Interviewer: The target is CbiO, the cobalt transport ATP-binding protein of Fervidicoccus fontis, and the binder is a 64-residue minibinder.

Target sequence: MNLIAKLLNVSYAYPDGTKAVKNVSLELRRGNVICITGPNGSGKSTLLMILAALIFPQEGEVYLFGKKIDKKNASEVRKKIGFLFQNPDDMLFNPSVIEEISFGLIAKGVNREISNNLALEEMKKLKIENLAYKVPHRLSFGQRRLVSLASILVTDPSLLLLDEPTSNLDEKNRELIIERLMEFFGNRKDDWGAAIATHDNELIYICNEFFYMSEGELSRI

Starting binder: MISKENLEFIIKSEKRFIEFVKKKRSDNDEDDDDDLDEKLTEEDEAIIEYKLSIFEEAIEDAEQ

Computed backbone of the complex, before any changes:
């Protein structure tokens, strides 16, 4: 199978009537990282949520890992997906950072001690290991972004979806994220793919296909 | 197969998450301020659904 994801003429409208995605087709090939640019409100986040099997288009078809996606099979497929939301910070709910980062591994059945060790290894790569036993809601915005990214990368997803991963960060935290992503993609084997909604000039160098989204429509650049 | 220790952790985390969501929805209660920034967005609801799906999947796996 050469495709990680395929969207075929998908359309999605929110209940308020906003047509966020309009007849979009997209193929994400194994080993590829695509970048999606475009103005805020153009539908980038909605498109990523469709790729994450979190919302389901009213028209068109979604294929992930060779399976046509619907509400009945989406939860199994999401086990292979890591999704960093644009503003994930308000949804950190575990009592410590290490529990927040290890949670996804524990939920997949990985032993608690192994999960904690893997979480600590990921935290070291992001230079946040000193936060392990702190309460997440007491962290800065940038620290919470790093914790959120760690919680996703530690699960070693086959499809990585990143919604503005470096936005609104100071330079130190921005550089930590960029360096970690370069390392993560550089060490990957063949059965993975990624989509990144970003305008960050350094992140664009990671991508090998480029798209522009405007008013719900996607075009190749 | 999910171990008993993992299942207990997941159940505790589920309870914390449910209470967190209830508090977040309650904090969106009516003040004199009708600021839309206080309402849960479509993205917020998608994040909640995503995290709930992790709990549901892990519990379902444990029941096999």
């Amino acid at each position: 199978m050469n495709l990680i994801a395929k969207l075929l003429n998908v359309s999605y409208a929110y209940p308020d009537g906003t047509k966020a995605v309009k007849n979009v087709s997209l193929e994400l090939r194994r080993g590829n990282v695509i970048c999606i640019t475009g103005p805020n409100g153009s539908g980038k986040s909605t498109l990523l949520m469709i790729l994450a099997a979190l919302i389901f288009p009213q028209e068109g078809e979604v294929y992930l890992f060779g399976k046509k996606i619907d509400k009945k099979n989406a939860s199994e497929v999401r086990k292979k997906i890591g999704f960093l939301f644009q503003n994930p910070d308000d949804m950190l709910f575990n009592p410590s950072v290490i529990e927040e980062i290890s949670f996804g591994l524990i939920a997949k059945g990985v032993n608690r001690e192994i999960s904690n060790n893997l979480a600590l290894e990921e935290m070291k790569k992001l230079k946040i290991e000193n936060l392990a036993y702190k309460v997440p809601h007491r962290l800065s915005f940038g620290q919470r972004r790093l914790v959120s990214l760690a919680s996703i990368l530690v699960t070693d997803p086959s499809l990585l979806l990143l919604d503005e991963p470096t936005s609104n960060l100071d330079e130190k935290n921005r550089e930590l994220i960029i360096e970690r992503l370069m390392e993560f993609f550089g060490n990957r084997k063949d059965d993975w793919g990624a989509a990144i909604a970003t305008h960050d000039n350094e992140l664009i160098y990671i991508c090998n296909e480029f798209f522009y989204m405007s008013e719900g429509e996607l075009s190749r650049i | 197969m999910i171990s008993k220790e993992n299942l207990e952790f997941i159940i505790k985390s589920e309870k914390r998450f449910i209470e967190f969501v209830k508090k977040k929805r309650s904090d969106n209660d009516e003040d004199d301020d009708d600021d839309l920034d206080e309402k849960l967005t479509e993205e917020d609801e998608a994040i909640i659904e995503y995290k709930l799906s992790i709990f549901e999947e892990a519990i379902e796996d444990a029941e096999q």

What does the site look like?

Designer: The binder's two helices lie against hydrophobic target residues, including F85, M91, F93, F103 and I106, with charged ones such as R78, K79, E100 and R112 nearby. All structures and outcomes here are computed, and none is confirmed by experiment.

Interviewer: Tell me whether Y to L at position 50 gains or loses affinity.

Designer: Neither; predicted affinity is about unchanged. In the second helix, Y50 rests against target L54, R78 and F85. Leucine keeps L54 and F85, which may be enough, although binder E57 loses its salt bridge to target K79. The parent sequence stays.

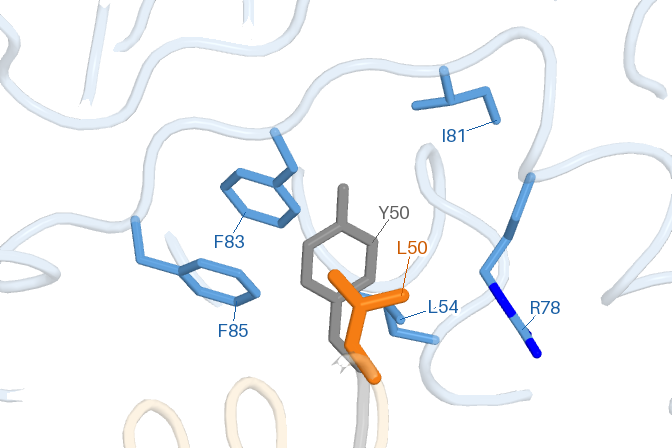
Y to L at position 50 near target L54, R78 and F85, with the old side chain gray, the new one orange and target residues blue. Only one of the repeated predictions is pictured each time, with dashes for its possible hydrogen bonds; only those that persist from model to model count as bonds in the text.

Interviewer: Should I prioritize E to L at position 5 with R to L at position 16?

Designer: No, predicted binding falls. In the first helix, E5 touches target R112 and R16 touches target P95. The variant has no reliable pose. Charged side chains may suit these spots better, but either mutation could be responsible.

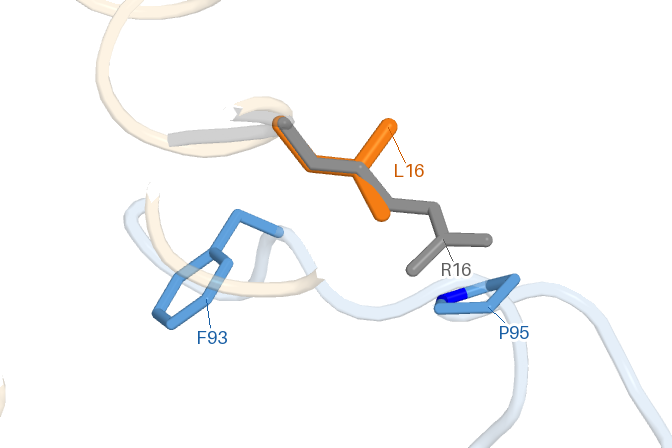
R to L at position 16, with target F93 and P95.

Interviewer: With F to I at position 17 and F to V at position 20, would binding suffer?

Designer: Yes, badly, in the prediction. Both first-helix rings meet target F93, and F20 also reaches D90 and M91. Smaller, branched side chains probably cannot cover that loop, and the model finds no convincing placement.

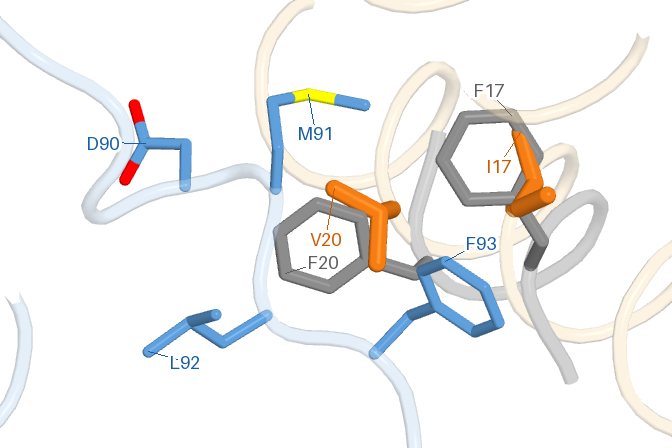
F to I at position 17 and F to V at position 20, with target D90, M91, L92 and F93.

Interviewer: Predict the consequence of F to I at position 17 alone.

Designer: Probably weaker engagement, again with an uncertain pose. Isoleucine is hydrophobic but offers no flat ring to target F93, which may explain it. The drop is smaller than for the pair, suggesting that F20 matters too.

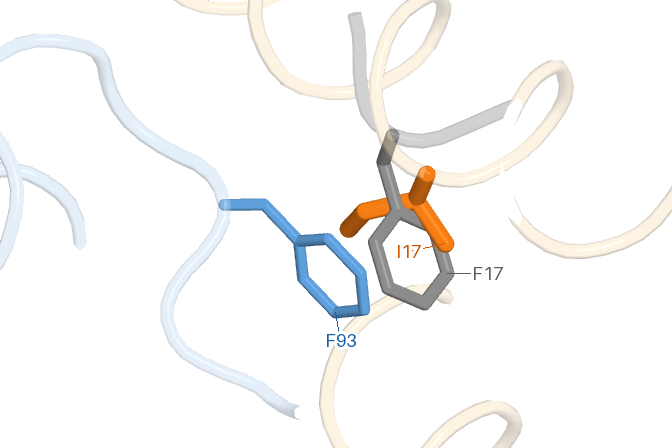
F to I at position 17, with target F93.

Interviewer: Could you check whether E to L at position 42 with A to F at position 58 makes a stronger partner?

Designer: No, a predicted equivalent, so neither is kept. These second-helix positions still touch target Y14 and A107 respectively, and the added hydrophobic surface finds no new partner. Binder E49 gains a salt bridge to target R78 while binder D61 loses one to K79, perhaps an even trade.

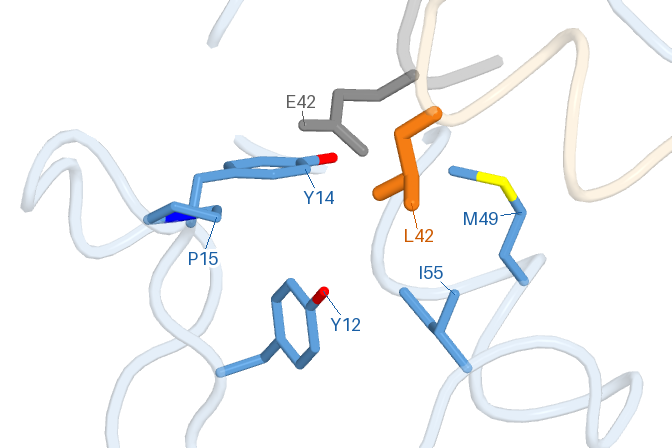
E to L at position 42, with target Y12, Y14 and P15.

Interviewer: What's the outcome of F to Q at position 17 with I to V at position 47?

Designer: A large predicted reduction, with no dependable pose. Glutamine replaces the ring that meets target F93, and valine shortens a second-helix side chain lying against target F85 and M91. The earlier result makes position 17 a suspect, but valine may contribute.

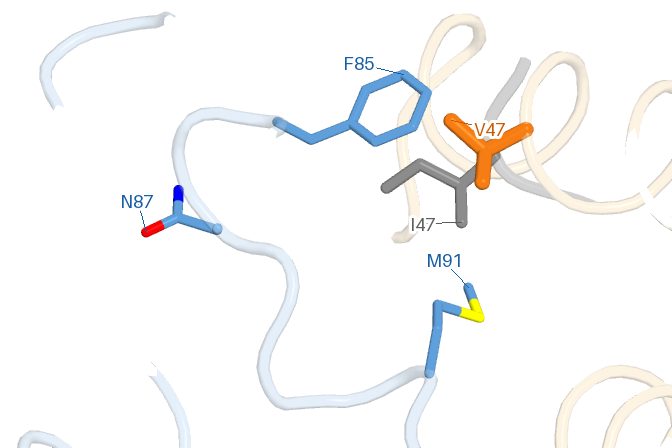
I to V at position 47, overlaid on the parent sequence's pose, with target F85, N87 and M91.

Interviewer: Does Y to K at position 50 with D to N at position 61 gain or lose affinity?

Designer: It loses a great deal of predicted affinity, and its placement is unclear. Lysine puts a positive charge where tyrosine meets target L54, F85 and the positive R78. Asparagine removes the charge that pairs with target K79. Either could hurt.

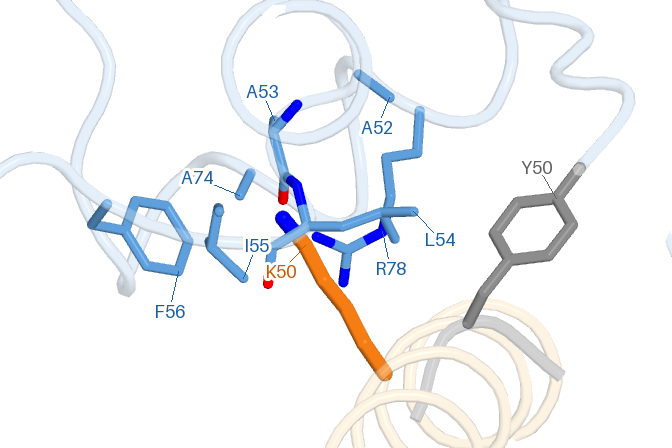
Y to K at position 50, overlaid on the parent sequence's pose, with target A52, L54 and R78.

Interviewer: Is K to L at position 51 worth prioritizing?

Designer: Not particularly; predicted binding holds, and the parent sequence stays. K51, in the second helix, touches target M91 and F93 and forms a salt bridge with E100. Leucine keeps only F93, and several other binder residues lose M91. New contacts from binder A46 to target M49 and L54 may compensate.

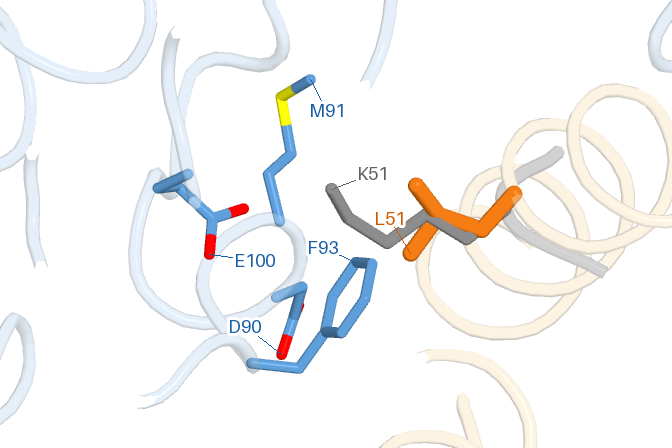
K to L at position 51, with target M91, F93 and E100.

Interviewer: Would binding suffer with I to M at position 10 and S to I at position 53?

Designer: Yes, it is expected to, and no clear pose emerges. I10, in the first helix, sits against target I106 and A107, while S53, in the second, only grazes target R78. Flexible methionine may fit less snugly, or isoleucine may crowd the arginine; the effects cannot be separated.

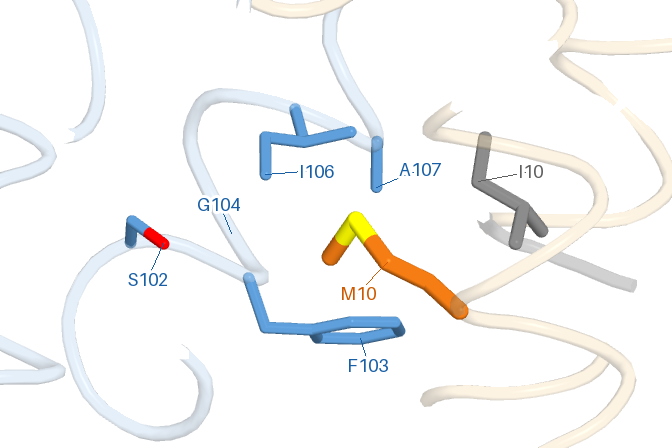
I to M at position 10, overlaid on the parent sequence's pose, with target F103, I106 and A107.

Interviewer: Predict what F to H at position 17 does to engagement.

Designer: It probably becomes much weaker, with no trustworthy pose. Histidine keeps a ring but is smaller and more polar. Taken with the isoleucine result, this suggests target F93 favors a partner that is both aromatic and hydrophobic.

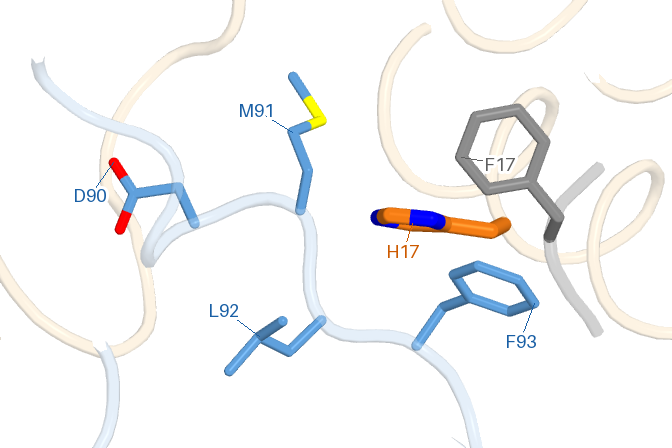
F to H at position 17, overlaid on the parent sequence's pose, with target M91, L92 and F93.

Interviewer: Does I to L at position 47 give the target a stronger partner?

Designer: No, an equivalent one by prediction, so it is not kept. Leucine has the same size and touches the same target residues, F85 and M91. Binder K51 adds a hydrogen bond to the M91 backbone, with no evident benefit.

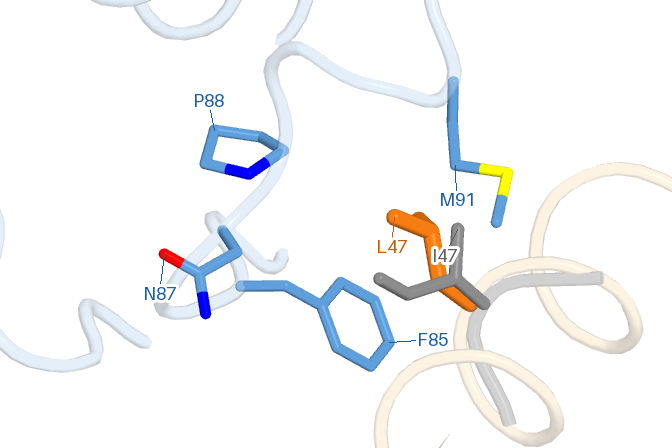
I to L at position 47, with target F85, N87, P88 and M91.

Interviewer: What's the binding outcome of E to D at position 5?

Designer: A predicted improvement, and this becomes the parent sequence. Glutamate merely touches target R112, whereas aspartate forms a salt bridge with it. The shorter side chain seems to place the same charge better. Binder I10 also gains contact with target F103, and binder E43 hydrogen-bonds to the N87 backbone.

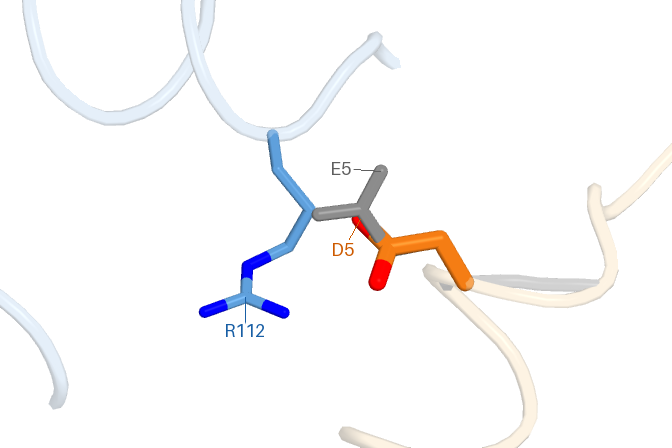
E to D at position 5, with target R112.

Interviewer: Tell me whether I to Q at position 47 with F to I at position 55 gains or loses affinity.

Designer: It gains predicted affinity, and both mutations carry forward. Q47 keeps target F85 and M91 while bringing a polar tip near that loop. I55, in the second helix, keeps target F103 but gives up F93. Binder A46 now reaches target M49 and L54, so the helix may settle differently. The contacts do not show which mutation helps.

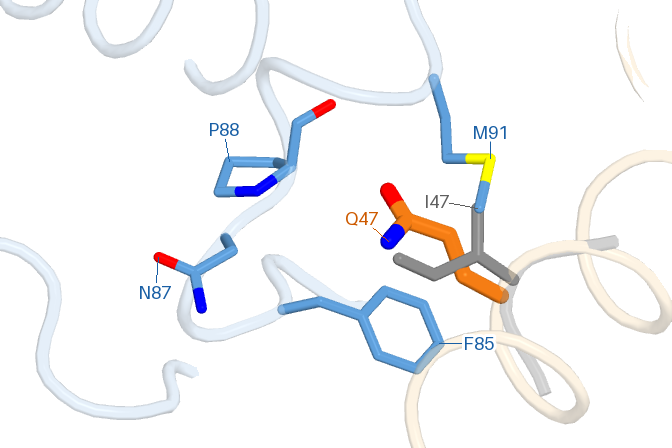
I to Q at position 47, with target F85, N87, P88 and M91.

Interviewer: Should I prioritize Q to F at position 47 with I to V at position 48?

Designer: No, predicted binding falls sharply. F47 still meets target F85 and M91, but V48 only brushes M91, where isoleucine sits firmly. Binder K51 loses its hydrogen bond to the M91 backbone and its salt bridge to target E100. A bulky ring, a shortened neighbor or both may unsettle this region.

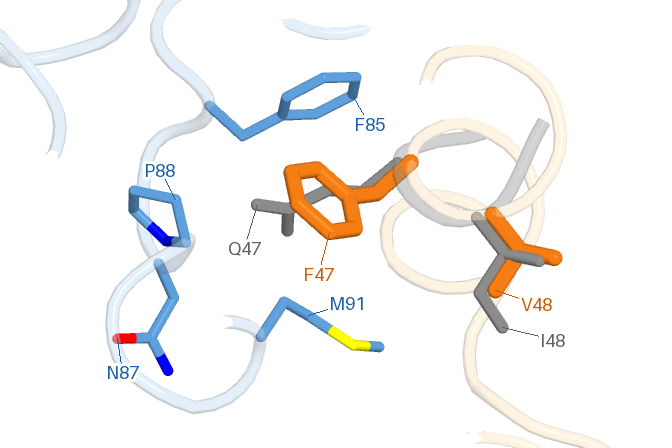
Q to F at position 47 and I to V at position 48, with target F85, N87, P88 and M91.

Interviewer: Would binding suffer with S to A at position 13 and Y to W at position 50?

Designer: No, it is predicted to improve, giving a new parent sequence. A13, in the first helix, gives up serine's hydrogen bond to target N94 but keeps F103. Y50 by now touches target L54, F83 and F85 and hydrogen-bonds to the I81 and F83 backbone. Tryptophan loses those bonds but spreads across A52, L54, R78, I81, F83 and F85. Filling that pocket plausibly helps, though alanine may share the credit.

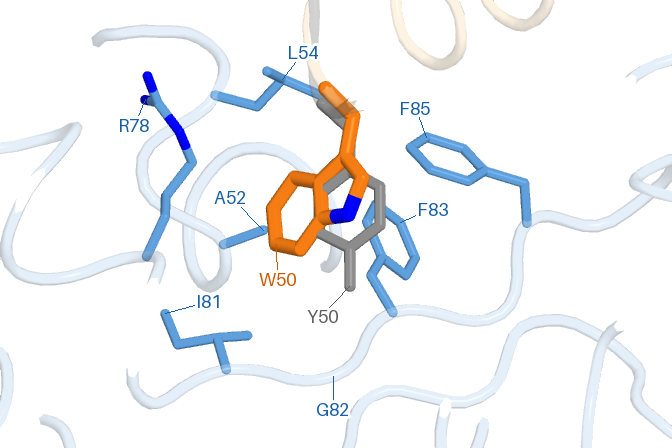
Y to W at position 50, with target A52, L54, R78, I81, F83 and F85.

Interviewer: Predict the consequence of I to T at position 2 with I to K at position 18.

Designer: Probably no change in engagement, so neither is kept. I2, in the opening loop, skims target I106 through G109, while threonine touches N111. Position 18, in the first helix, has no stable target contact with either side chain. Both appear peripheral.

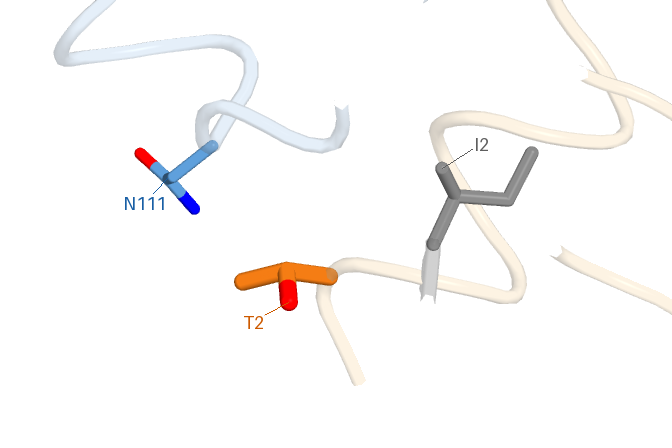
I to T at position 2, with the parent sequence overlaid on the new pose beside target N111.

Interviewer: Could you check whether W to E at position 50 makes a stronger partner?

Designer: No, a far weaker one in the model. Of tryptophan's partners, glutamate keeps only target L54. Binder I10 also loses target F103, and binder F20 loses L92. Even with target R78 nearby, a negative charge seems a poor substitute for hydrophobic bulk.

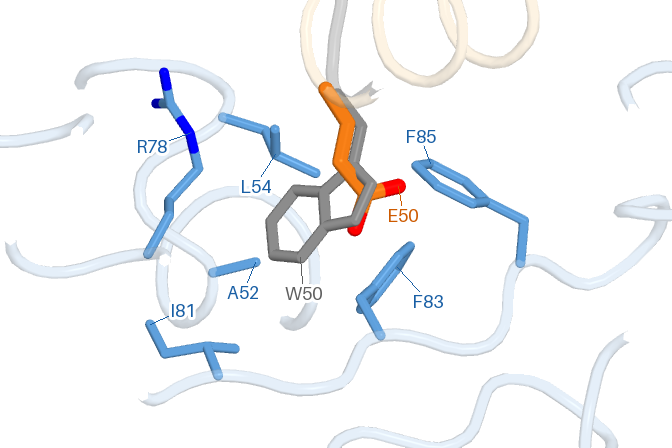
W to E at position 50, with target A52, L54, R78, I81, F83 and F85.

Interviewer: What's the outcome of N to R at position 6?

Designer: A predicted reduction. N6, in the first helix, rests on target I106 and hydrogen-bonds to the backbone of I106 and V110. Arginine bonds to the I106 and A107 backbone and touches G109, losing V110. The compact amide probably fits the end of this target helix better.

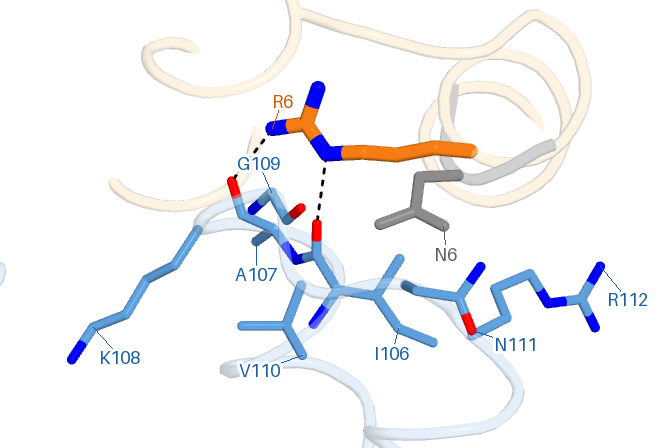
N to R at position 6, with target I106, A107, G109 and V110.

Interviewer: Which design is best overall?

Designer: The one with E to D at position 5, S to A at 13, I to Q at 47, Y to W at 50 and F to I at 55. Its predicted binding is far better than the starting binder's, with a confidently modelled interface.

Final binder: MISKDNLEFIIKAEKRFIEFVKKKRSDNDEDDDDDLDEKLTEEDEAQIEWKLSIIEEAIEDAEQ

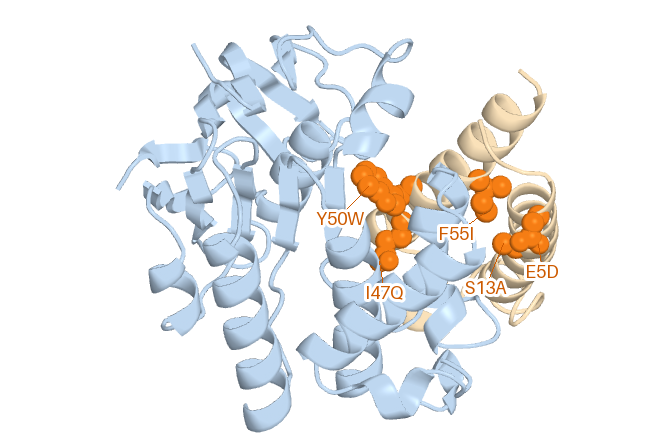
The whole final complex, with the target pale blue, the binder pale orange and side chains that differ from the start as orange spheres.

Interviewer: So what does this target want from a binder?

Designer: The predictions favor hydrophobic coverage with well-placed polar contacts around it. In the first helix, that means phenylalanines at 17 and 20 against target F93 and its loop, with F9, I10 and A13 against F103. A short acid at 5 pairs with target R112, and asparagine at 6 reaches the target backbone.

In the second helix, they favor a large hydrophobic side chain at 50, with tryptophan in the best design. Glutamine at 47, adopted alongside isoleucine at 55, touches target F85 and M91 and hydrogen-bonds to the N87 backbone in the final model. Positions 2, 18, 42, 51 and 58 tolerate the substitutions seen here.

They argue against charge at 50, smaller or polar replacements at 17, arginine at 6, and phenylalanine at 47 combined with valine at 48.